An arginine stands on one face of a small bacterial protein, with greasy side chains gathered around it, and that is where we begin. It belongs to the target, a response regulator receiver protein from Rhizorhabdus wittichii. Proteins of this family typically pass on a signal when they are phosphorylated. The binder is a minibinder of 74 residues, built from three helices. Everything we look at, structures and rankings alike, is computed; nothing here has been tested in an assay.

Target sequence: MTADLTPSARILIVEDNVAVARSLEILLTYLGHRCAATASAEEAERLDHQLFDLALVDILLPGASGLALADRIAARRPGIGIILMTGSPAHLHHPVAGFRRVLLKPFRPRELEEAIAHALRQRRRVEERRLAPLR
Starting binder sequence: DPVKQVEEFLREQWEDNPEFVSRMIKEFRREVRRYRRRRRRSGDPDDIDDIMEFIFEFLYRFEQELEAERRRNQ

A model of the two together, with the target as the first chain:
Amino acid sequence: MTADLTPSARILIVEDNVAVARSLEILLTYLGHRCAATASAEEAERLDHQLFDLALVDILLPGASGLALADRIAARRPGIGIILMTGSPAHLHHPVAGFRRVLLKPFRPRELEEAIAHALRQRRRVEERRLAPLR
Amino acid sequence: DPVKQVEEFLREQWEDNPEFVSRMIKEFRREVRRYRRRRRRSGDPDDIDDIMEFIFEFLYRFEQELEAERRRNQ
């Protein structure tokens, strides 16, 4: 029985590779999400982070650290989900916060789909605990 | 429409390497037609998950080949 009614989300994409960013936009739109793609840390920081539920951030960006960017986004939008992407296996051992998923490129569309669904379920579960009556 | 979005993206890349892009557009269209013919013969409903996996793999390959082409021309 599927009770998995995953809601649509607003997703920020930070990825300098145009073909990768476009494939992400196409996949996420097909899955029912809305997304905004940016090619640099500077462009991503100009957006209003309150508009997003998740951010997909490449760790390696031209002239910038995607890890530092992700930390700044999370500080400005507490509770935003962060999913990191990298082309380097060395980043899989990076001390990311235990709640951040790191996807190694090339990843399959299903890996991203699963990471997003998990992040959205995690946020919903936390919200339900906050709003649930105690008695 | 995912198929139209891929074609639009490929056309946007035209000026970088027109011959390569033209070949990739033709290849993409051929593969989409082949996929749709198989589904019509089998009577299966549209399987968008298969099309999306094909698109993701196609665009990933397109990017890798384009980068390799740029390195050879430097």

That arginine is R22 of the target. Around it lie V18, A19, S23, I26, L27 and Y30, and beside them runs a loop with P106, F107, R108 and P109. So the site is mostly nonpolar, with positive charge at R22 and R108 and an acid, E113, near one edge. In the starting model, helix 1 of the binder sets F9 against V18, A19 and R22, with E12 in a salt bridge to R22. Helix 3 brings I48 to Y30, M52 to I26 and L27, F56 to S23, F107 and P109, and E53 to R108 as a salt bridge. Further along that helix, L59 meets S23 and E63 meets N17 and A19. This design is our first baseline. At each step, ask yourself what the substitution will do before I tell you.

Step 1 is F to Q at position 9, on helix 1. It is predicted to impair binding, and the baseline stays. The phenylalanine rests on V18, A19 and the side chain of R22. With glutamine there, the model no longer settles on a pose it trusts, so there are no new contacts to read. A likely reason is that a polar amide is a poor replacement for an aromatic ring on a nonpolar surface.

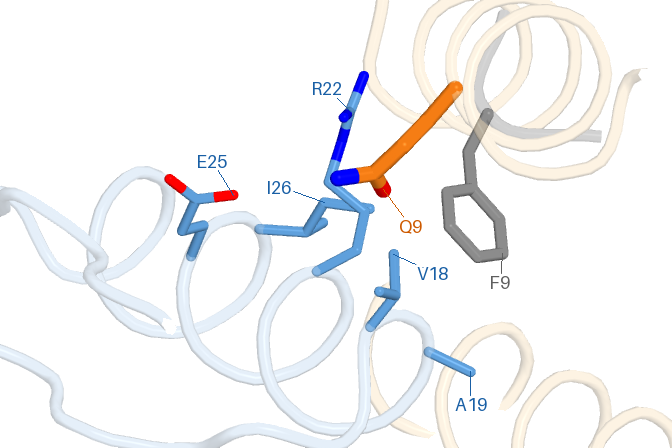
F9Q, with the old side chain in gray, the new one in orange and target residues V18, A19, R22, E25 and I26 in blue, the variant being laid onto the earlier design's pose. Dashes in these pictures mark polar contacts in a single prediction; the text goes by what most predictions agree on, which may be fewer bonds.

Step 2 goes to the far end of the interface on helix 3: E to Q at position 63. The new design is superior by the score and becomes the baseline. Both side chains lie against the target's N17 and A19, so the contact partners do not change. What does change is charge. Perhaps a neutral amide suits this neutral corner better than a carboxylate does.

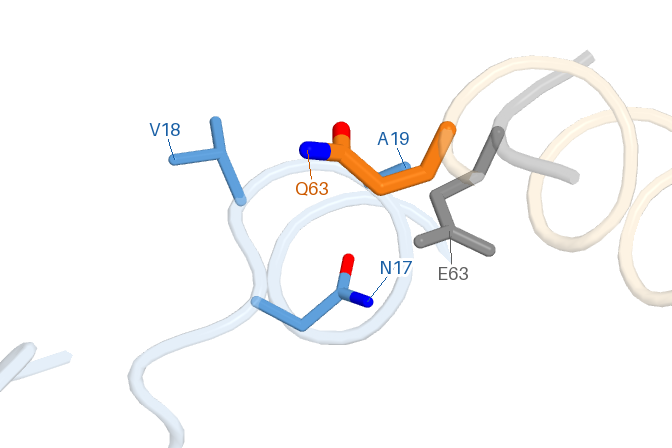
E63Q beside target residues N17, V18 and A19.

Step 3 is V to A at position 21, on helix 2. This one scores below the baseline and is dropped. Neither side chain has a steady contact with the target, so the interface does not explain the loss. The smaller alanine may weaken packing inside the binder, but that is only a guess.

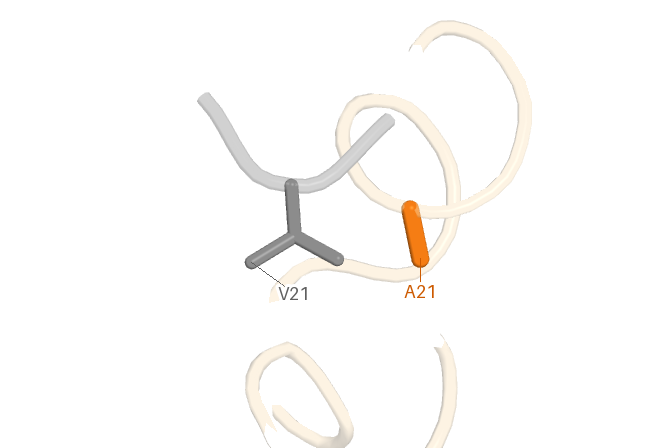
V21A on helix 2, with no target residue close enough to be drawn.

Step 4 makes two substitutions on helix 3, D to N at position 49 and M to A at position 52. Together they are predicted to be strongly harmful, and we keep the baseline. Before the change, D49 sits near E113, acid close to acid, while M52 covers I26, L27 and P109. Afterwards the model offers no pose it can stand behind. Alanine is probably too small to cover what methionine covered, though the pair cannot tell us how much each substitution contributes.

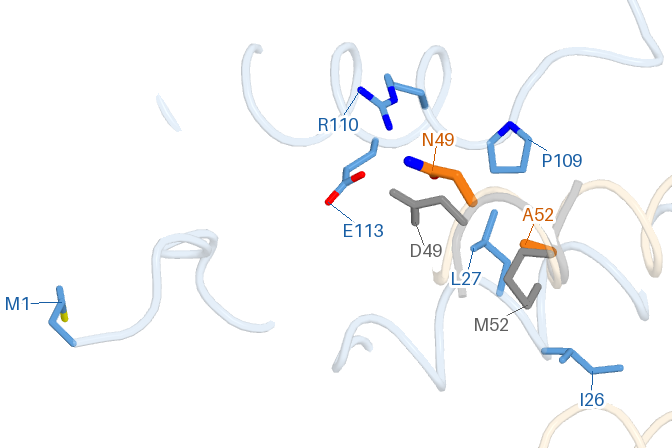
M52A and D49N, with target residues M1, I26, L27, P109, R110 and E113.

Step 5 combines D to Q at 49, E to F at 53 and F to Y at 56. The trio looks harmless, level with the baseline, and is not carried forward. Q49 now rests on P109 and R110, with hydrogen bonds to the backbone of R110 and to E113. F53 gives up the salt bridge with R108 and lies across P106, F107, R108 and P109 instead. Y56 keeps S23 and picks up V20 and P106, but leaves L24, L27, F107 and P109. Nearby, L59 gains A19. Gains and losses may simply cancel.

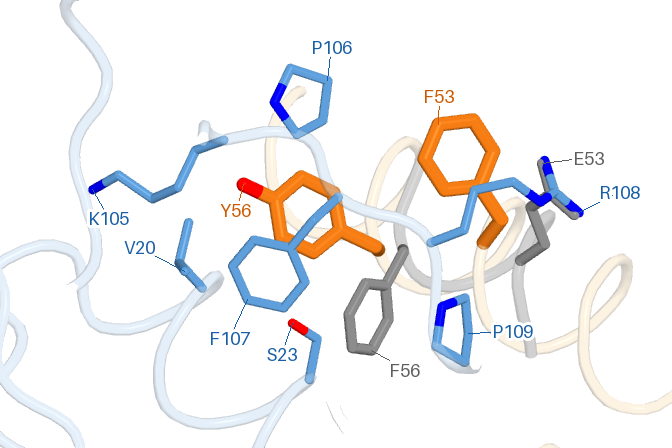
F56Y and E53F, with target residues V20, S23, K105, P106, F107, R108 and P109.

Step 6 is I to E at position 48, near the start of helix 3. By the score it makes practically no difference, and the baseline stands. The isoleucine packs against Y30, whereas the glutamate only grazes it. Elsewhere, Y60 of the binder picks up V20. It seems that little of the predicted binding depends on the contact with Y30 at this position.

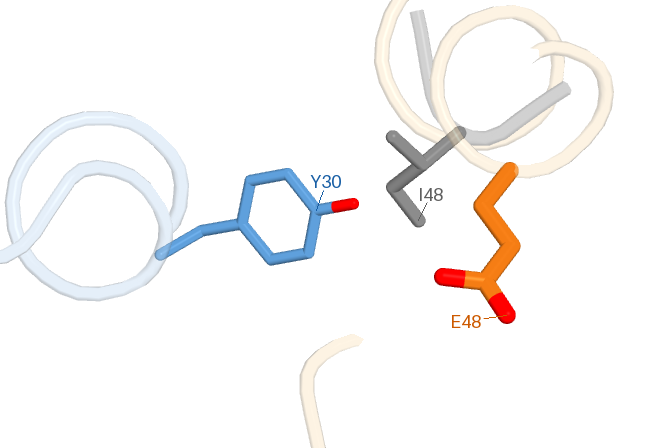
I48E next to target residue Y30.

Step 7 returns to helix 1, with F to L at position 9. The result is inferior by a wide margin, so the phenylalanine stays. Again the model finds no trustworthy pose, and the contacts with V18, A19 and R22 cannot be compared directly. Leucine is nonpolar, so greasiness alone does not appear to be enough here. The flat aromatic ring seems to matter too.

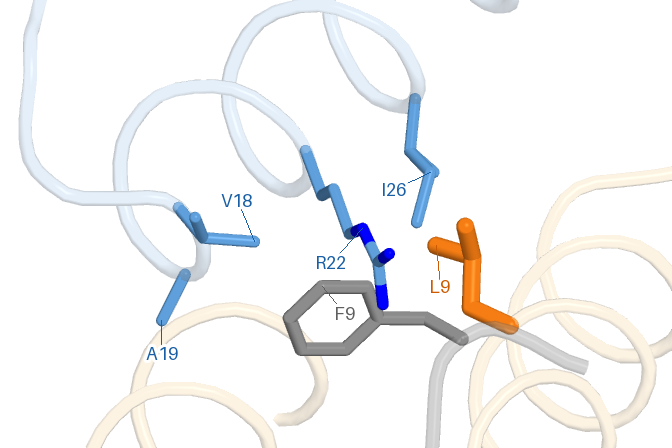
F9L, with target residues V18, A19, R22 and I26.

Step 8 is L to M at position 59, in the second half of helix 3. It is predicted to improve binding, and M59 joins the baseline. The leucine packs only on S23, while the methionine reaches A19, R22 and S23. A longer, flexible, nonpolar side chain can plausibly cover more of this surface.

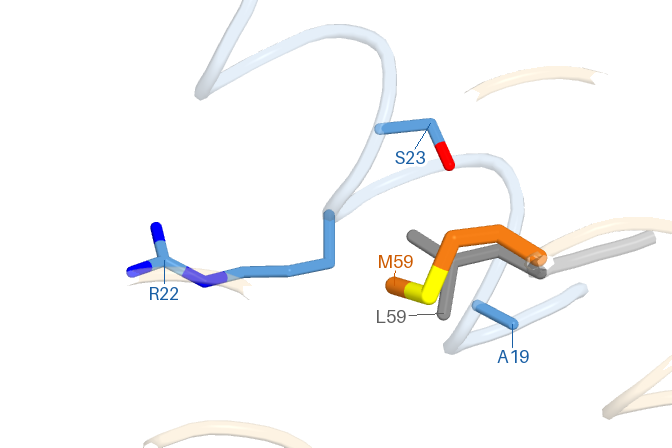
L59M, with target residues A19, R22 and S23.

Step 9 is F to V at position 56, in the middle of helix 3. The variant scores below the baseline, which therefore remains. F56 is well buried, against S23, L24, L27, F107 and P109. V56 has only light contact with L27 and F107, and neighbouring M52 loses P109 as well. Valine is nonpolar but small, and the likely cost is the surface it leaves uncovered.

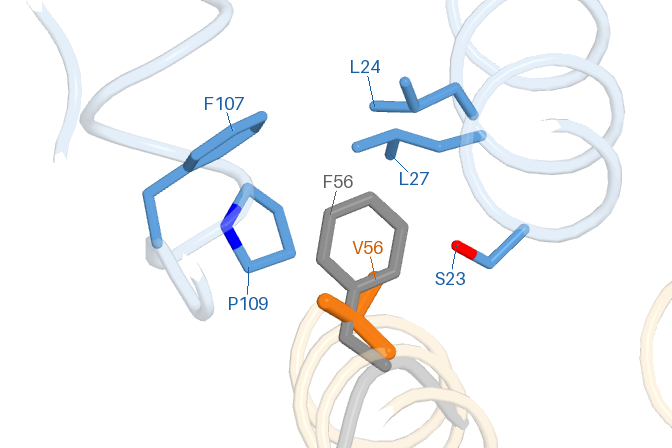
F56V, with target residues S23, L24, L27, F107 and P109.

Step 10 makes three changes: F to W at 9, E to N at 53 and F to S at 56. As a set they are predicted to be harmful, and none is kept. W9 holds the same partners as the phenylalanine, namely V18, A19 and R22. N53 still touches P109 but has lost R108 and its salt bridge. S56 just brushes S23 and F107. P2 also lets go of I26, and D49 is no longer close to E113. The small, polar serine is a plausible weak point, since valine at the same position also does worse, but this set does not isolate it.

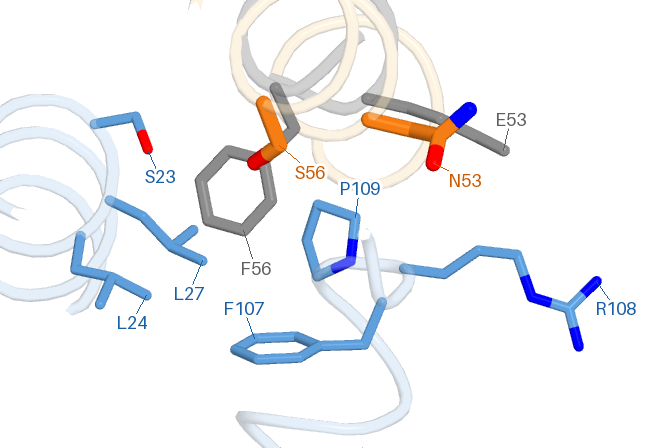
F56S and E53N, with target residues S23, L24, L27, F107, R108 and P109.

Step 11 is D to R at position 44, in the loop before helix 3. Reversing the charge changes next to nothing in the ranking, and the baseline is unchanged. Neither the aspartate nor the arginine has a steady contact with the target, which fits so quiet a result.

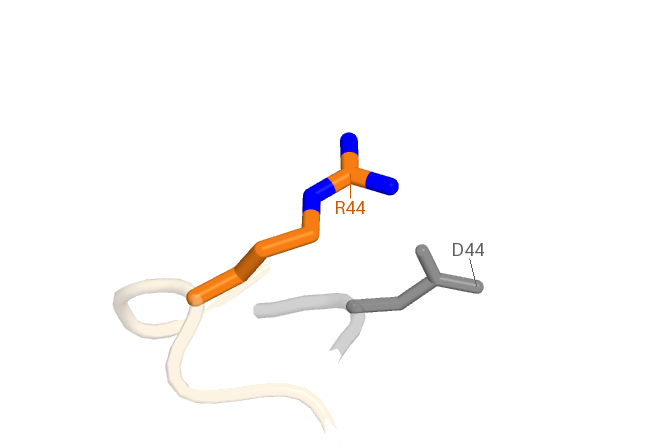
D44R, with the old binder laid onto the new pose and no target residue close enough to be drawn.

Step 12 pairs D to E at 49 with M to F at 52. The pair is superior by the score, and both substitutions enter the baseline. F52 keeps I26, L27 and P109 and adds M1 and Y30. E49 now packs on M1, P109 and R110 and hydrogen-bonds to the backbone of R110, though it is still an acid near the acid E113. Y60 gains K105, while P2 loses I26. A large aromatic ring fits this nonpolar patch well in principle, but the two changes arrive together and we cannot divide the credit.

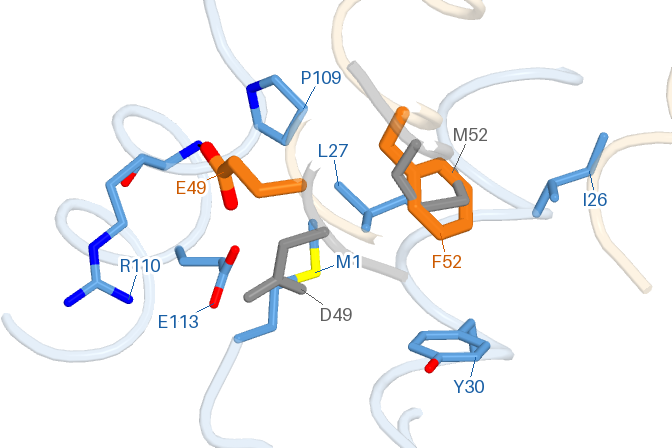
M52F and D49E, with target residues M1, I26, L27, Y30, P109, R110 and E113.

Step 13 is E to L at position 53. It is predicted to impair binding, so the glutamate stays. E53 packs on R108 and P109 and forms a salt bridge with R108; L53 packs on P106 instead. The neighbours rearrange: E49 takes up a salt bridge with R108, F56 gains P106 but loses L27 and P109, Y60 gains V20, and I48 loses M1. Giving up an acid that faces an arginine is the simplest explanation, even with E49 partly standing in.

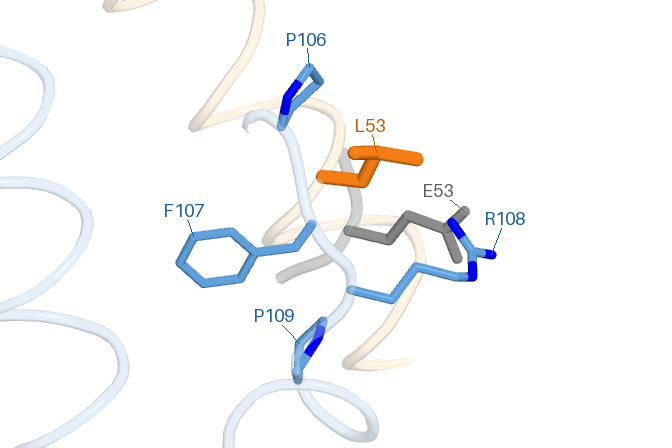
E53L, with target residues P106, F107, R108 and P109.

Step 14 takes Q to E at 5, E to M at 49 and Y to M at 60. The score barely registers the trio, and the baseline holds. E5 packs on I26 just as Q5 does. M49 loses the hydrogen bond to the backbone of R110 but lies against L27, P109, R110 and E113. M60 trades K105 and P106 for V20, and I48 loses M1. Nonpolar contact may be making up for the lost polar one.

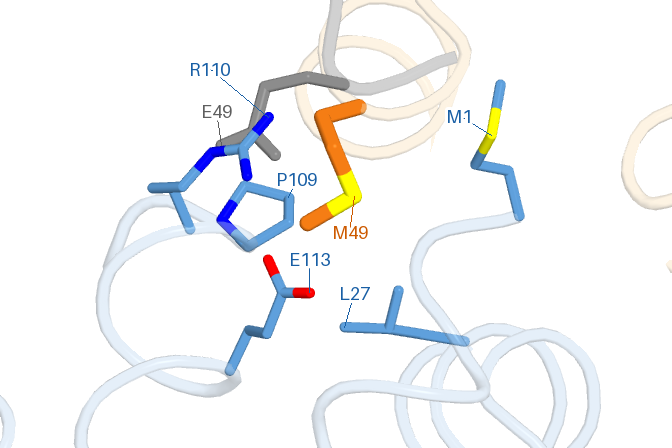
E49M, with target residues M1, L27, P109, R110 and E113.

Step 15 is D to G at position 1, together with E to D at position 53. This pair is predicted to be harmless, neither better nor worse, and the baseline does not move. Position 1 has no steady contact with the target before or after. D53 is shorter than glutamate and loses the packing on R108 and P109, but it keeps the salt bridge with R108. That retained charge pairing may be why so little changes.

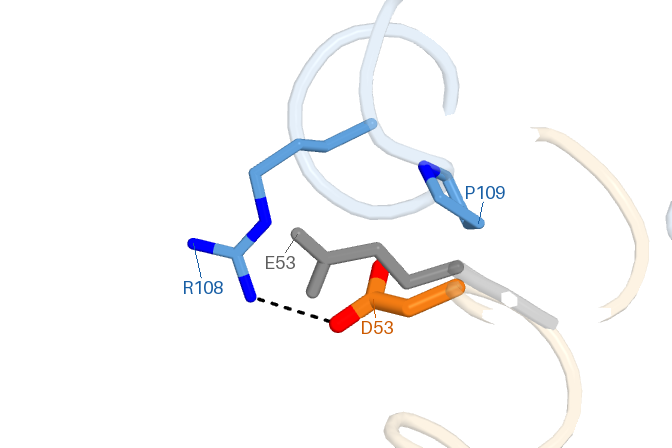
E53D, with target residues R108 and P109.

Step 16 combines F to Y at 9 with Q to N at 63. The outcome is far below the baseline, and both are dropped. The whole pose shifts. Y9 keeps R22 but loses V18 and A19. In the baseline, Q63 packs on N17 and A19 and hydrogen-bonds to the backbone of A19; N63 manages only faint contact with V18 and A19. E53 loses its packing on R108 and P109, E49 moves away from E113, and P2 gains Y30. Tyrosine's added polar group and asparagine's shorter reach could each hurt, and the pair does not separate them.

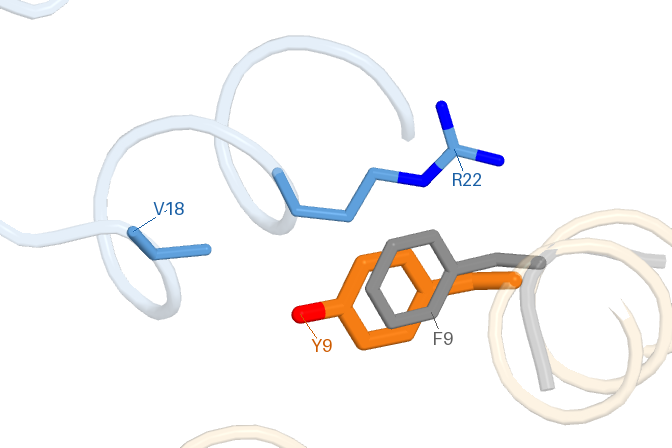
F9Y, with the old binder laid onto the new pose and target residues V18 and R22 drawn.

Step 17 brings D to K at 16, E to Q at 49 and E to D at 53. The set scores above the baseline and replaces it. K16, on helix 1, has no steady contact with the target, and neither did D16. Q49 only skims R110 and E113, having given up M1, P109 and the hydrogen bond to the backbone of R110. D53 keeps the salt bridge with R108 without the extra packing. So the contacts grow fewer while the ranking improves, and they do not explain why. One possible factor is that a neutral side chain at 49 no longer sets like charge beside E113.

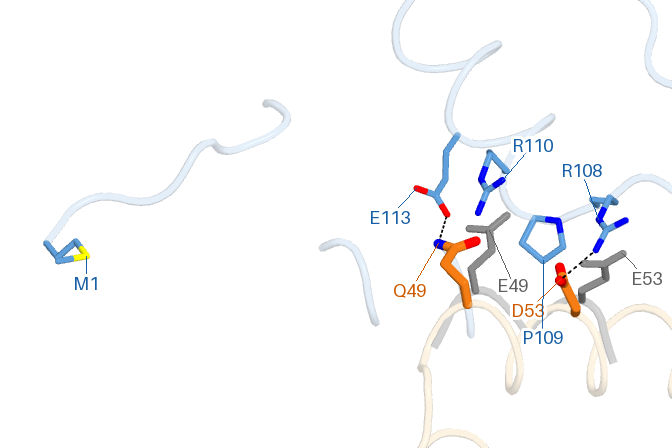
E49Q and E53D, with target residues M1, R108, P109, R110 and E113.

That last baseline is the best design overall, and it is predicted to be far better than the starting one.

Best binder sequence: DPVKQVEEFLREQWEKNPEFVSRMIKEFRREVRRYRRRRRRSGDPDDIQDIFDFIFEFMYRFQQELEAERRRNQ

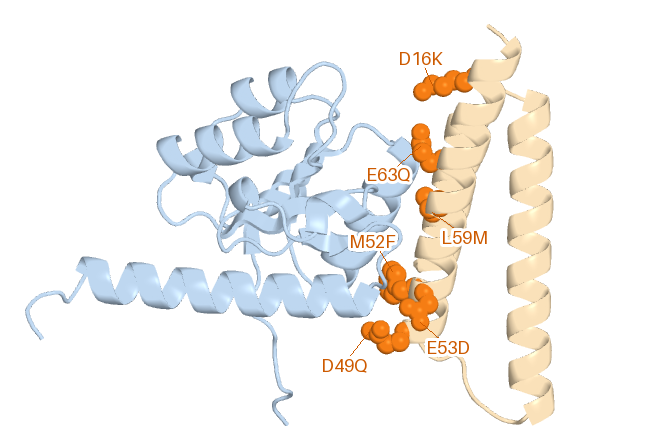
The whole final complex, with the target in pale blue, the binder in pale orange and the side chains that differ from the start as orange spheres.

So what does this target want from a binder? The predictions favor an aromatic, nonpolar side chain at position 9, against V18, A19 and R22. Glutamine and leucine each do worse there on their own. Tyrosine and tryptophan appear only in losing combinations, so their own effects remain open.

On helix 3, a large nonpolar side chain is favored at 56, over S23, L24, L27, F107 and P109. Valine alone falls short, serine sits in a losing set, and tyrosine is tolerated within one combination. Position 52 also seems to want bulk against I26, L27, Y30 and P109. Phenylalanine there belongs to a winning pair and alanine to a losing one, so that lesson is less certain. At 59, methionine is favored over leucine, with A19, R22 and S23 in reach.

Polar positions call for more care. Position 53 favors an acid opposite R108: leucine alone does worse, and aspartate keeps the salt bridge, though phenylalanine passes without harm inside one trio. At 63, glutamine is favored over glutamate beside N17, V18 and A19, and in the final model it hydrogen-bonds to the backbone of V18 and A19. Near E113, a neutral side chain at 49 is a reasonable choice but not a proven need, because every change there came with others.

Position 48, by Y30, tolerates even a charge. What the predictions advise against is shrinking the nonpolar side chains at the center, or putting a polar one at position 9. They also advise against trimming V21, which never touches the target and still seems to matter.